# Nanobody mutations against a Helicobacter dihydroneopterin aldolase/epimerase domain-containing protein

Target, a dihydroneopterin aldolase/epimerase domain-containing protein from Helicobacter: MPQSYEIVLENLSTQVIIGTLPSERERAQRVRIEAYICYERDGEAFLDYAQVRESIITHLQQARYYLLEEACDGVVAMLCARFPLITKLTLTLKKPDIFQDCCVGIRKSYP

Starting nanobody (VHH): EVQLVESGGGLVQAGGSLRLSCVASGITIINKILAWYRQPPGNERDWVATIYKGYTTYADSVKGRFTVSRDNAKNTLYLQMNSLEPEDTATYYCWDVLRRIWGQGTLVTVSS

The predicted pose of the binder on its target:
Amino acid sequence: MPQSYEIVLENLSTQVIIGTLPSERERAQRVRIEAYICYERDGEAFLDYAQVRESIITHLQQARYYLLEEACDGVVAMLCARFPLITKLTLTLKKPDIFQDCCVGIRKSYP
Amino acid sequence: EVQLVESGGGLVQAGGSLRLSCVASGITIINKILAWYRQPPGNERDWVATIYKGYTTYADSVKGRFTVSRDNAKNTLYLQMNSLEPEDTATYYCWDVLRRIWGQGTLVTVSS
């Protein structure tokens, strides 16, 4: 019988170009990433969390998104298309350094 | 019933171009996560390209040569393949990520 598992990625950080301000287009800023990725294992198939982690980082660094909403949409689309075992996921992208008194971000769930 | 039907495959000489089509029925393709995969002879299916809204992504091996697009009025996904190489020989499939539906595939053979 297939079994369901969830990859837990927490506290992942990378430097990316993201945002609409001129300074944001010129200089990378820290983005913090959380992802909870459900998959089903049937037989020997599995979801490689190292590949998932690398795919998220590489995609964000290459895409140079303007809005966090767009970045969430793009990462979710890439992950779900590239890794067919994924059945559900929740992705959170945060800009931790833009306010002194809070950390803001955008969360997207798939489906 | 959701169906995906690929077409446009064939024999082409190296350096040539082909455009593959994937016609969807039972859903509209707008706002769907759709992908192209290919299966070279004797190998596993490899991811080629993804489209979602205005966002496209490509495998490194095809970047700059292949372009995925869609025509919402015709409910059709396209893969434009330029500068084809013998290594691009494969059966090409479209994939509806949310519904987990594959098309039947279309064969592309690139001769040297």
């Amino acid at each position: 019988m297939p079994q369901s598992y969830e990859i837990v990625l927490e506290n992942l950080s990378t430097q990316v170009i993201i945002g609409t301000l001129p300074s944001e287009r010129e200089r990378a800023q820290r983005v913090r990433i959380e992802a909870y990725i459900c998959y089903e294992r049937d037989g020997e198939a599995f979801l490689d969390y190292a590949q998932v982690r690398e795919s998220i980082i590489t995609h964000l660094q290459q895409a140079r998104y303007y809005l966090l909403e767009e970045a969430c949409d793009g990462v979710v689309a890439m992950l779900c298309a590239r890794f067919p075992l994924i059945t559900k996921l929740t992705l959170t992208l945060k800009k931790p350094d833009i306010f002194q008194d809070c950390c803001v971000g955008i969360r997207k769930s798939y489906p | 019933e959701v169906q995906l039907v690929e077409s446009g495959g064939g024999l082409v000489q190296a350096g040539g171009s082909l455009r593959l089509s994937c016609v969807a029925s039972g859903i509209t393709i707008i706002n769907k996560i759709l992908a192209w995969y290919r299966q070279p002879p004797g190998n596993e299916r490899d991811w080629v390209a993804t489209i979602y809204k205005g966002y496209t992504t490509y495998a490194d091996s095809v970047k700059g040569r292949f372009t995925v697009s869609r025509d919402n009025a015709k409910n059709t996904l396209y893969l434009q393949m330029n500068s084809l190489e013998p290594e691009d020989t494969a059966t090409y499939y479209c994939w509806d990520v949310l519904r987990r539906i594959w098309g039947q595939g279309t064969l592309v053979t690139v001769s040297s």

The site on the target centres on a helical stretch containing D73, G74, A77, M78, C80, A81 and R82. Around it lie H59 and Q62, also helical, loop residues Y65, P84 and I86, and strand residues T87, K108 and Y110. The starting nanobody meets this surface with all three CDRs and with framework residues Y37 and W47. Numbering runs sequentially along each chain and follows no antibody scheme.

All structures and effects on binding here are computed, and none comes from a laboratory test. Each mutant is made from the best design so far, the incumbent, and is compared with it.

## L98->D

L98->D, when placed in the starting nanobody, shifts predicted binding strongly in its favor. The CDR3 leucine only grazes target Y110, whereas aspartate forms a hydrogen bond with it. A tyrosine hydroxyl is a good partner for a carboxylate, so the gain probably comes from giving an underused position a specific polar contact. This mutant becomes the incumbent.

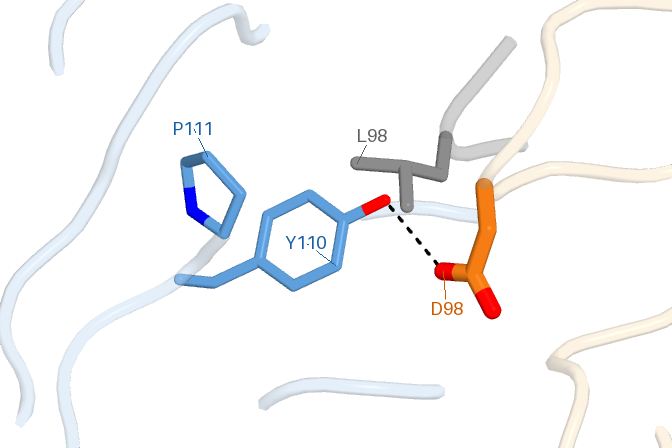
L98->D beside target Y110 and P111, with the old side chain gray, the new one orange and target residues blue. These views use one predicted model apiece and draw its polar contacts as dashes; the discussion ignores those that don't recur across predictions.

## I33->Y

The I33->Y mutant's predicted grip on the target is far looser than before. In CDR1, isoleucine rests against target A77 and Y110. With tyrosine, the complex has no reliable modelled arrangement, so there are no new contacts to read. The ring may be too large for that space. The incumbent keeps I33.

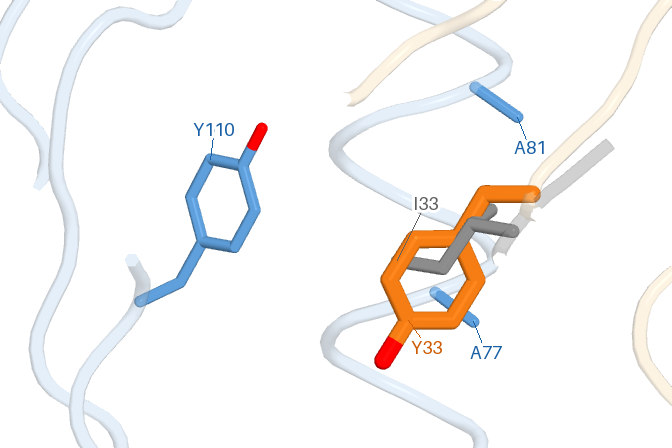
I33->Y with target A77, A81 and Y110.

## I33->L

Engineered into the incumbent, I33->L greatly loosens predicted binding. Leucine matches isoleucine in size and hydrophobicity but branches one carbon farther from the backbone, and even this change leaves the nanobody without a dependable placement. The fit against target A77 and Y110 therefore seems to depend on shape as well as bulk. The mutation is dropped.

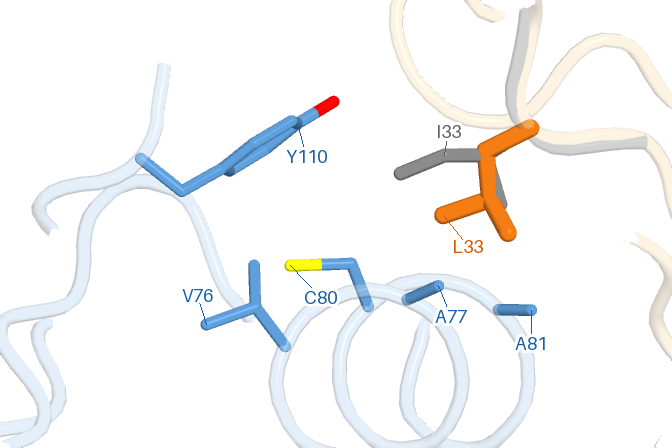
I33->L laid onto the incumbent's pose, with target V76, A77, C80, A81 and Y110.

## Y55->E + V97->I

In terms of predicted binding, Y55->E + V97->I is a long step backward from the incumbent. Y55 in CDR2 lies against target Y65, E70 and D73, while V97 in CDR3 sits on target C80 and A81. The mutant cannot be positioned with confidence. Glutamate could be repelled by the acidic neighbors, or isoleucine could crowd the helix, and the pair cannot tell these apart. Neither mutation is kept.

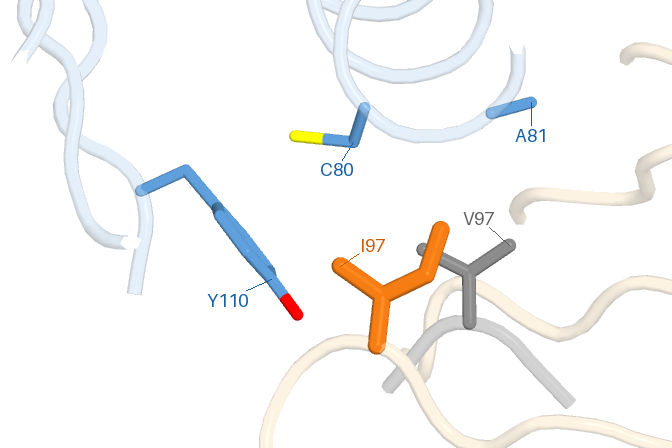
V97->I with target C80, A81 and Y110.

## A35->N + T57->I

A35->N + T57->I shifts modelled binding sharply for the worse. In CDR1, asparagine presses on target A81, which alanine hardly reaches. In CDR2, isoleucine finds no lasting partner where threonine meets target H59 and M78.

Binder I33 gains contacts with target V76, C80 and Y110. However, binder W47 leaves target R82, V97 leaves target A81, and K63 loses its hydrogen bond to target Q62. The gains around CDR1 apparently do not repay these losses, and the incumbent stands.

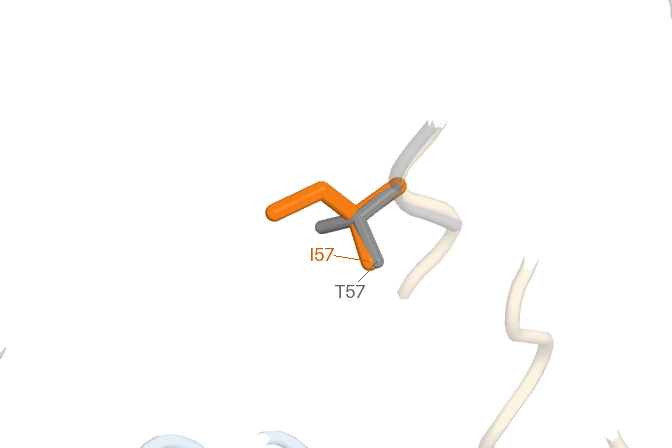
T57->I, with the old binder laid onto the new pose and no target residue close enough to draw.

## I33->R + K53->D

The I33->R + K53->D mutant is predicted to hold the target much more loosely. The nanobody adopts a different pose, in which arginine lies along target C80 and Y110 and hydrogen bonds to Y110 and the backbone of C80 and I86. In CDR2, K53's salt bridge with target D73 gives way to an aspartate resting on target A77. Reversing that charge is a plausible cost, though losing I33 could matter as much. Both mutations are discarded.

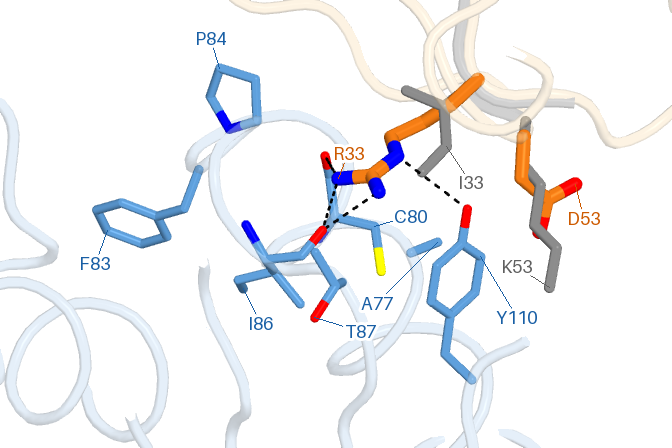
I33->R + K53->D with target A77, C80, I86 and Y110, the old binder laid onto the new pose.

## T57->V + D98->Q

Introduced together, T57->V + D98->Q greatly weakens computed binding. Valine keeps threonine's shape but removes its hydroxyl beside target H59 and M78. Glutamine is longer than aspartate and uncharged, which may spoil the hydrogen bond to target Y110. No trustworthy pose emerges to show which matters, and the incumbent is unchanged.

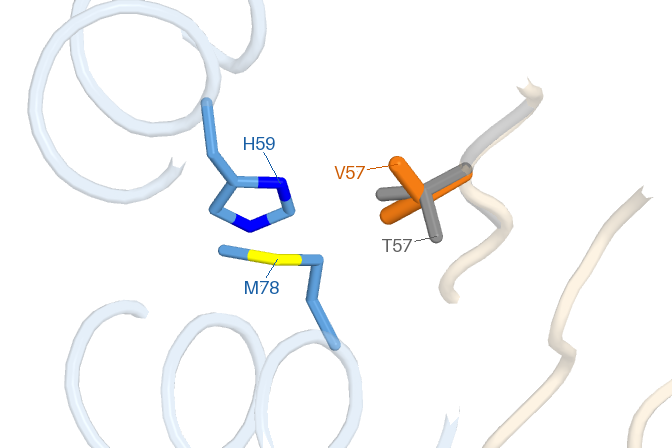
T57->V laid onto the incumbent's pose, with target H59 and M78.

## D98->G + R100->K

For predicted binding, D98->G + R100->K is a major setback. Glycine only brushes target Y110, losing the aspartate's hydrogen bond. R100, also in CDR3, hydrogen bonds to the target backbone at P84 and I86, while lysine reaches only P84. Arginine's broad guanidinium group can span neighboring carbonyls more readily than lysine's amine. Both losses may contribute, and neither mutation is retained.

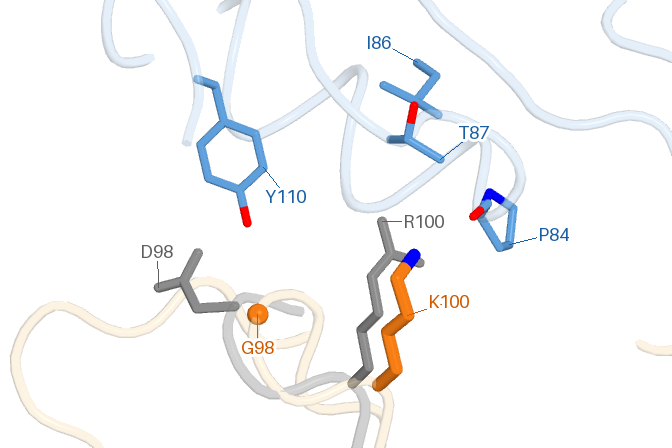
D98->G + R100->K with target P84, I86, T87 and Y110.

## Y55->D

Placed in the incumbent, Y55->D moves predicted binding in an unfavorable direction. Aspartate hydrogen bonds to target Y65, replacing the ring's contacts with target Y65, E70 and D73. Binder D98 settles against target Y110, but I33 leaves that residue, T57 leaves target H59, and the salt bridge from K53 to target D73 breaks. A negative charge near the target's E70 and D73 may be unsettling CDR2. Y55 stays.

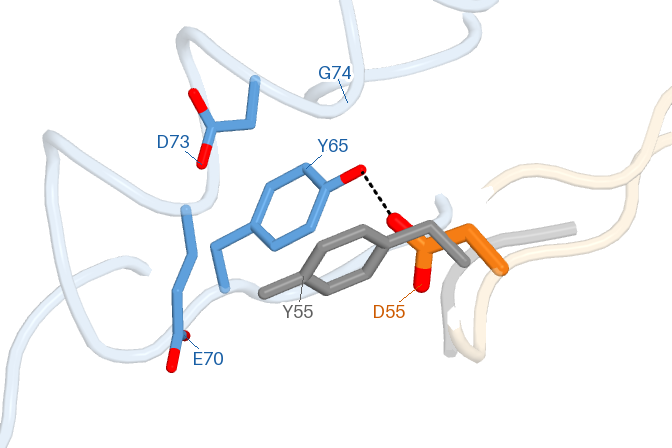
Y55->D with target Y65, E70, D73 and G74.

## Y52->K + T57->L

With Y52->K + T57->L, the modelled grip on the target is far weaker. These CDR2 mutations remove a ring lying on target D73 and A77 and a threonine touching target H59 and M78. Lysine might in principle pair with D73, but the model finds no convincing complex, leaving the cause unresolved. The incumbent remains.

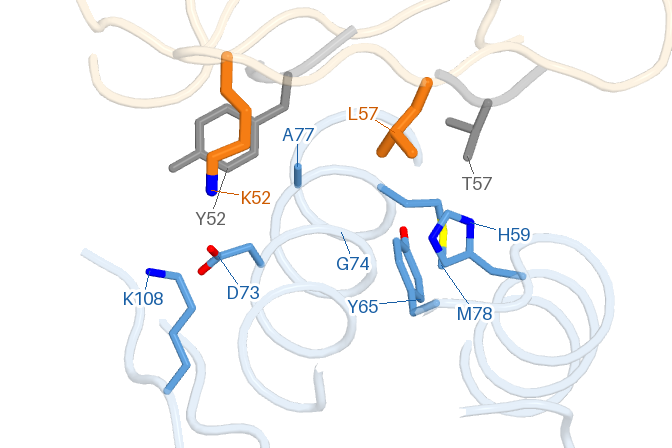
Y52->K + T57->L with target H59, D73, A77 and M78 among the residues drawn.

## V97->Y + R100->N

Built into the incumbent, V97->Y + R100->N severely loosens predicted binding. Tyrosine is much bulkier than the valine on target C80 and A81, and asparagine may be too short to reach the target backbone at P84 and I86. The mutant's position is too uncertain to check either idea. It is set aside.

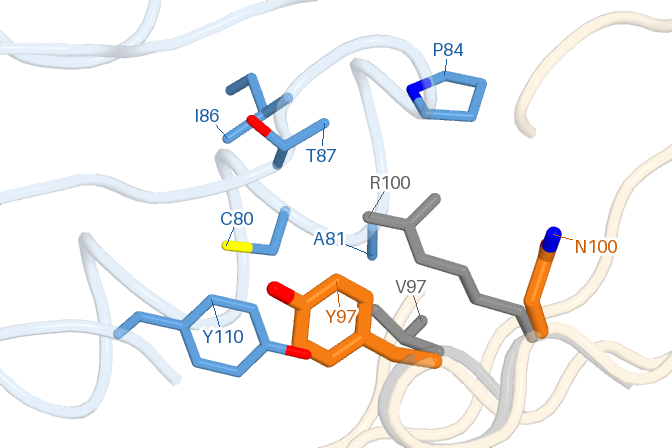
V97->Y + R100->N laid onto the incumbent's pose, with target C80, A81, P84 and I86.

## I33->S + Y52->T

In predicted binding, I33->S + Y52->T falls far behind the incumbent. Both original side chains cover target A77, with I33 also touching target Y110 and Y52 touching target D73. Neither small polar replacement keeps a stable contact.

The pose shifts, bringing binder Y37, V97 and R100 against target A81, A77 and Y110 respectively. Meanwhile T50 leaves target A81, T57 leaves target H59, and K53 loses its salt bridge. The helix probably needs more nonpolar cover than serine and threonine supply. The pair is not kept.

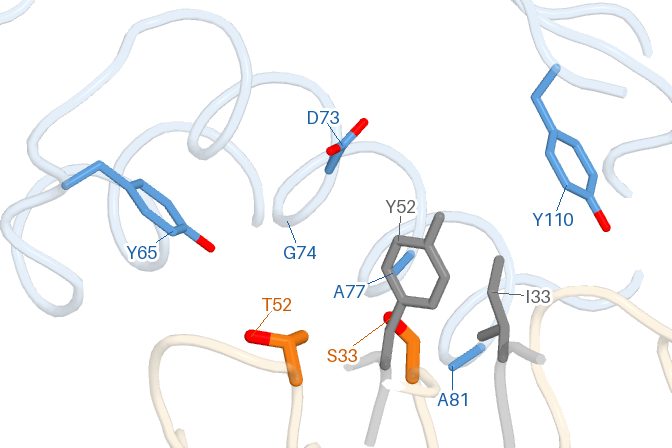
I33->S + Y52->T with target D73, A77 and Y110 among the residues drawn.

## V97->P + D98->G

V97->P + D98->G shifts computed binding heavily against the nanobody. Proline keeps valine's contact with target C80 but not with A81, and glycine now hydrogen bonds to target Y110 through its own backbone. Binder I33 picks up target V76, while T57 loses target H59 and M78 and K63 loses target Q62. A rigid proline beside a flexible glycine may reshape CDR3 enough to disturb these distant contacts. The incumbent carries on.

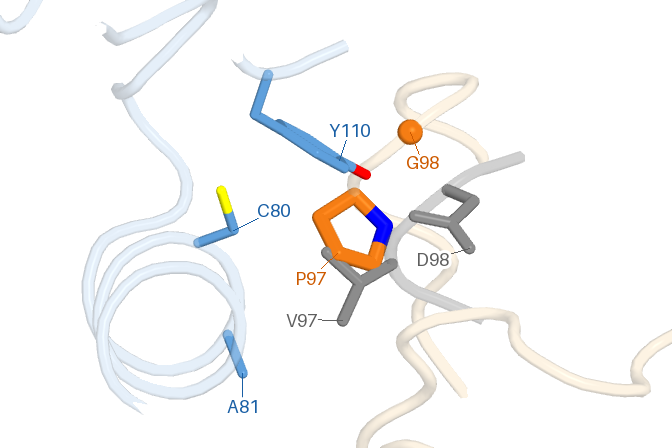
V97->P + D98->G with target C80, A81 and Y110.

## T57->R

The T57->R mutant's expected grip is looser than the incumbent's. Threonine's contacts with target H59 and M78 disappear, and the nanobody takes a different pose with arginine against target L21, outside the original site. A long, charged side chain seems hard to accommodate where the compact threonine sits. T57 is retained.

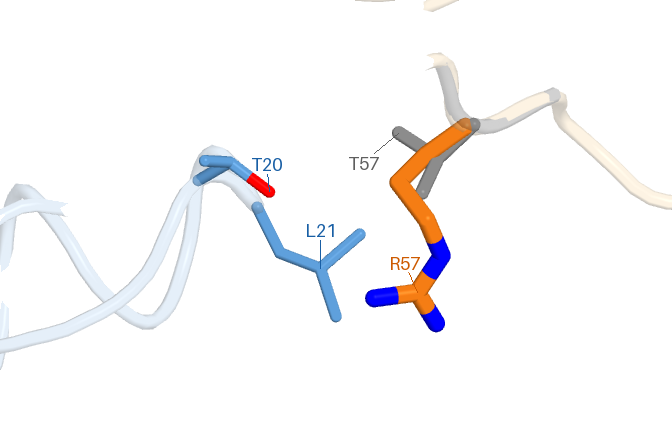
T57->R with target T20 and L21, the old binder laid onto the new pose.

## Y55->S

Engineered into the incumbent, Y55->S tightens predicted binding. Serine gives up the ring's contacts with target Y65, E70 and D73 and forms a hydrogen bond to Y65. Aspartate also bonds to Y65 from here yet fares worse than tyrosine, so that bond alone cannot explain the result. Serine's likely advantage is that it makes the bond without bringing a negative charge to an acidic patch. This mutant becomes the incumbent.

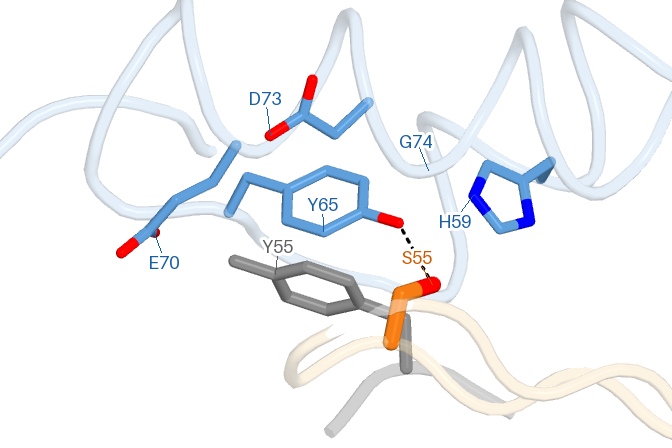
Y55->S with target H59, Y65, E70, D73 and G74.

## T50->N + G54->R

In terms of modelled binding, T50->N + G54->R is an improvement over the incumbent. Both positions are in CDR2. Threonine touches target A77 and A81, asparagine only A81, and position 54 has no persistent target contact before or after. Framework W47 gains a contact with target A81. These small differences do not clearly explain the gain, and neither mutation is tested alone. Both are carried forward.

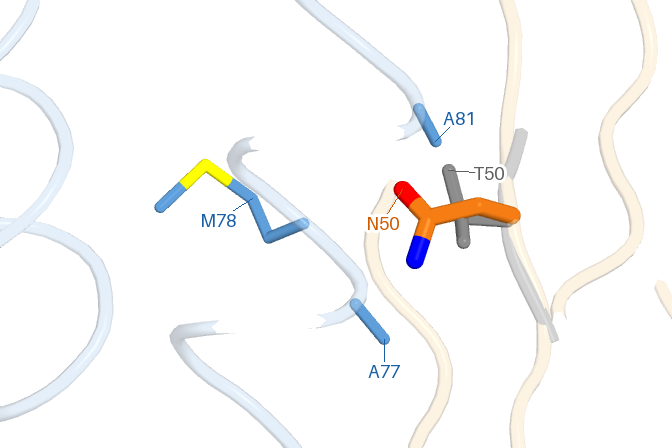
T50->N with target A77, M78 and A81.

## K53->N + S55->V

K53->N + S55->V, when placed in the incumbent, shifts predicted binding unfavorably. Asparagine loses lysine's packing and salt bridge with target D73 and finds no steady substitute. Valine touches target Y65 but cannot form serine's side-chain hydrogen bond. Binder D98 gains packing against target Y110, apparently too little to offset the lost polar contacts. K53 and S55 stay.

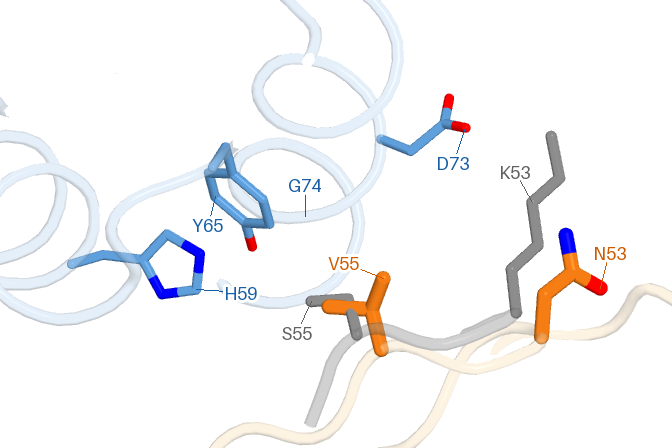
K53->N + S55->V with target H59, Y65, D73 and G74.

## I33->F

The I33->F mutant's predicted hold on the target is far looser than before. The pose shifts so that phenylalanine lies on target H59, G74, A77 and M78, away from isoleucine's partner Y110. Binder Y52 and K53 reach target E70, and Y52 hydrogen bonds to target D73.

In exchange, framework Y37 loses its hydrogen bond to the target backbone at A81, and W47 leaves target A81 and R82. The ring seems to find room only by pulling the framework off the helix. I33 is kept.

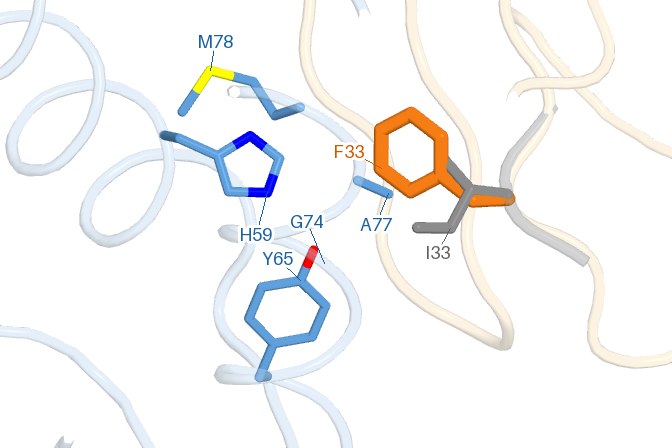
I33->F with target H59, Y65, G74, A77 and M78, the old binder laid onto the new pose.

## The resulting design

The best design overall carries T50->N + G54->R + Y55->S + L98->D. It is predicted to bind far better than the starting nanobody, and its interface is modelled with confidence.

Final nanobody: EVQLVESGGGLVQAGGSLRLSCVASGITIINKILAWYRQPPGNERDWVANIYKRSTTYADSVKGRFTVSRDNAKNTLYLQMNSLEPEDTATYYCWDVDRRIWGQGTLVTVSS

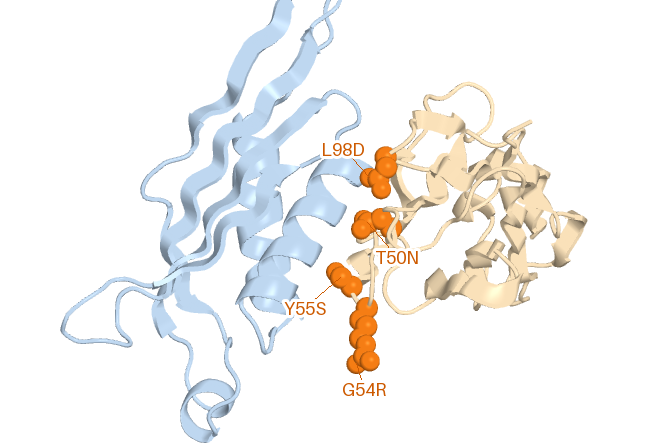
The whole final complex, with the target pale blue, the binder pale orange and side chains that differ from the start as orange spheres.

## What the predictions favor

The predictions favor close, largely nonpolar cover of the target helix from A77 to R82, supplied by binder I33, W47, Y52, W95 and V97, with N50 also against target A81. Position 33 appears to need isoleucine's shape, since leucine, phenylalanine and tyrosine each bring a large predicted loss. The case for Y52 and V97 is less direct, because they change only in double mutants.

Around that core, the favored contacts are polar. Aspartate at binder position 98 bonds to target Y110, and a small neutral serine at 55 bonds to target Y65. The best design also keeps a positive K53 against target D73, K63 bonded to target Q62, and Y37 and R100 bonded to the target backbone at A81/R82 and P84/I86 respectively. A compact threonine at 57 suits target H59 and M78. N50 and R54 are supported only as a pair.

The modelling argues against acidic side chains near target E70 and D73, rings at binder position 33, a long side chain at 57, and mutations that gain local contacts while displacing the framework or CDR2.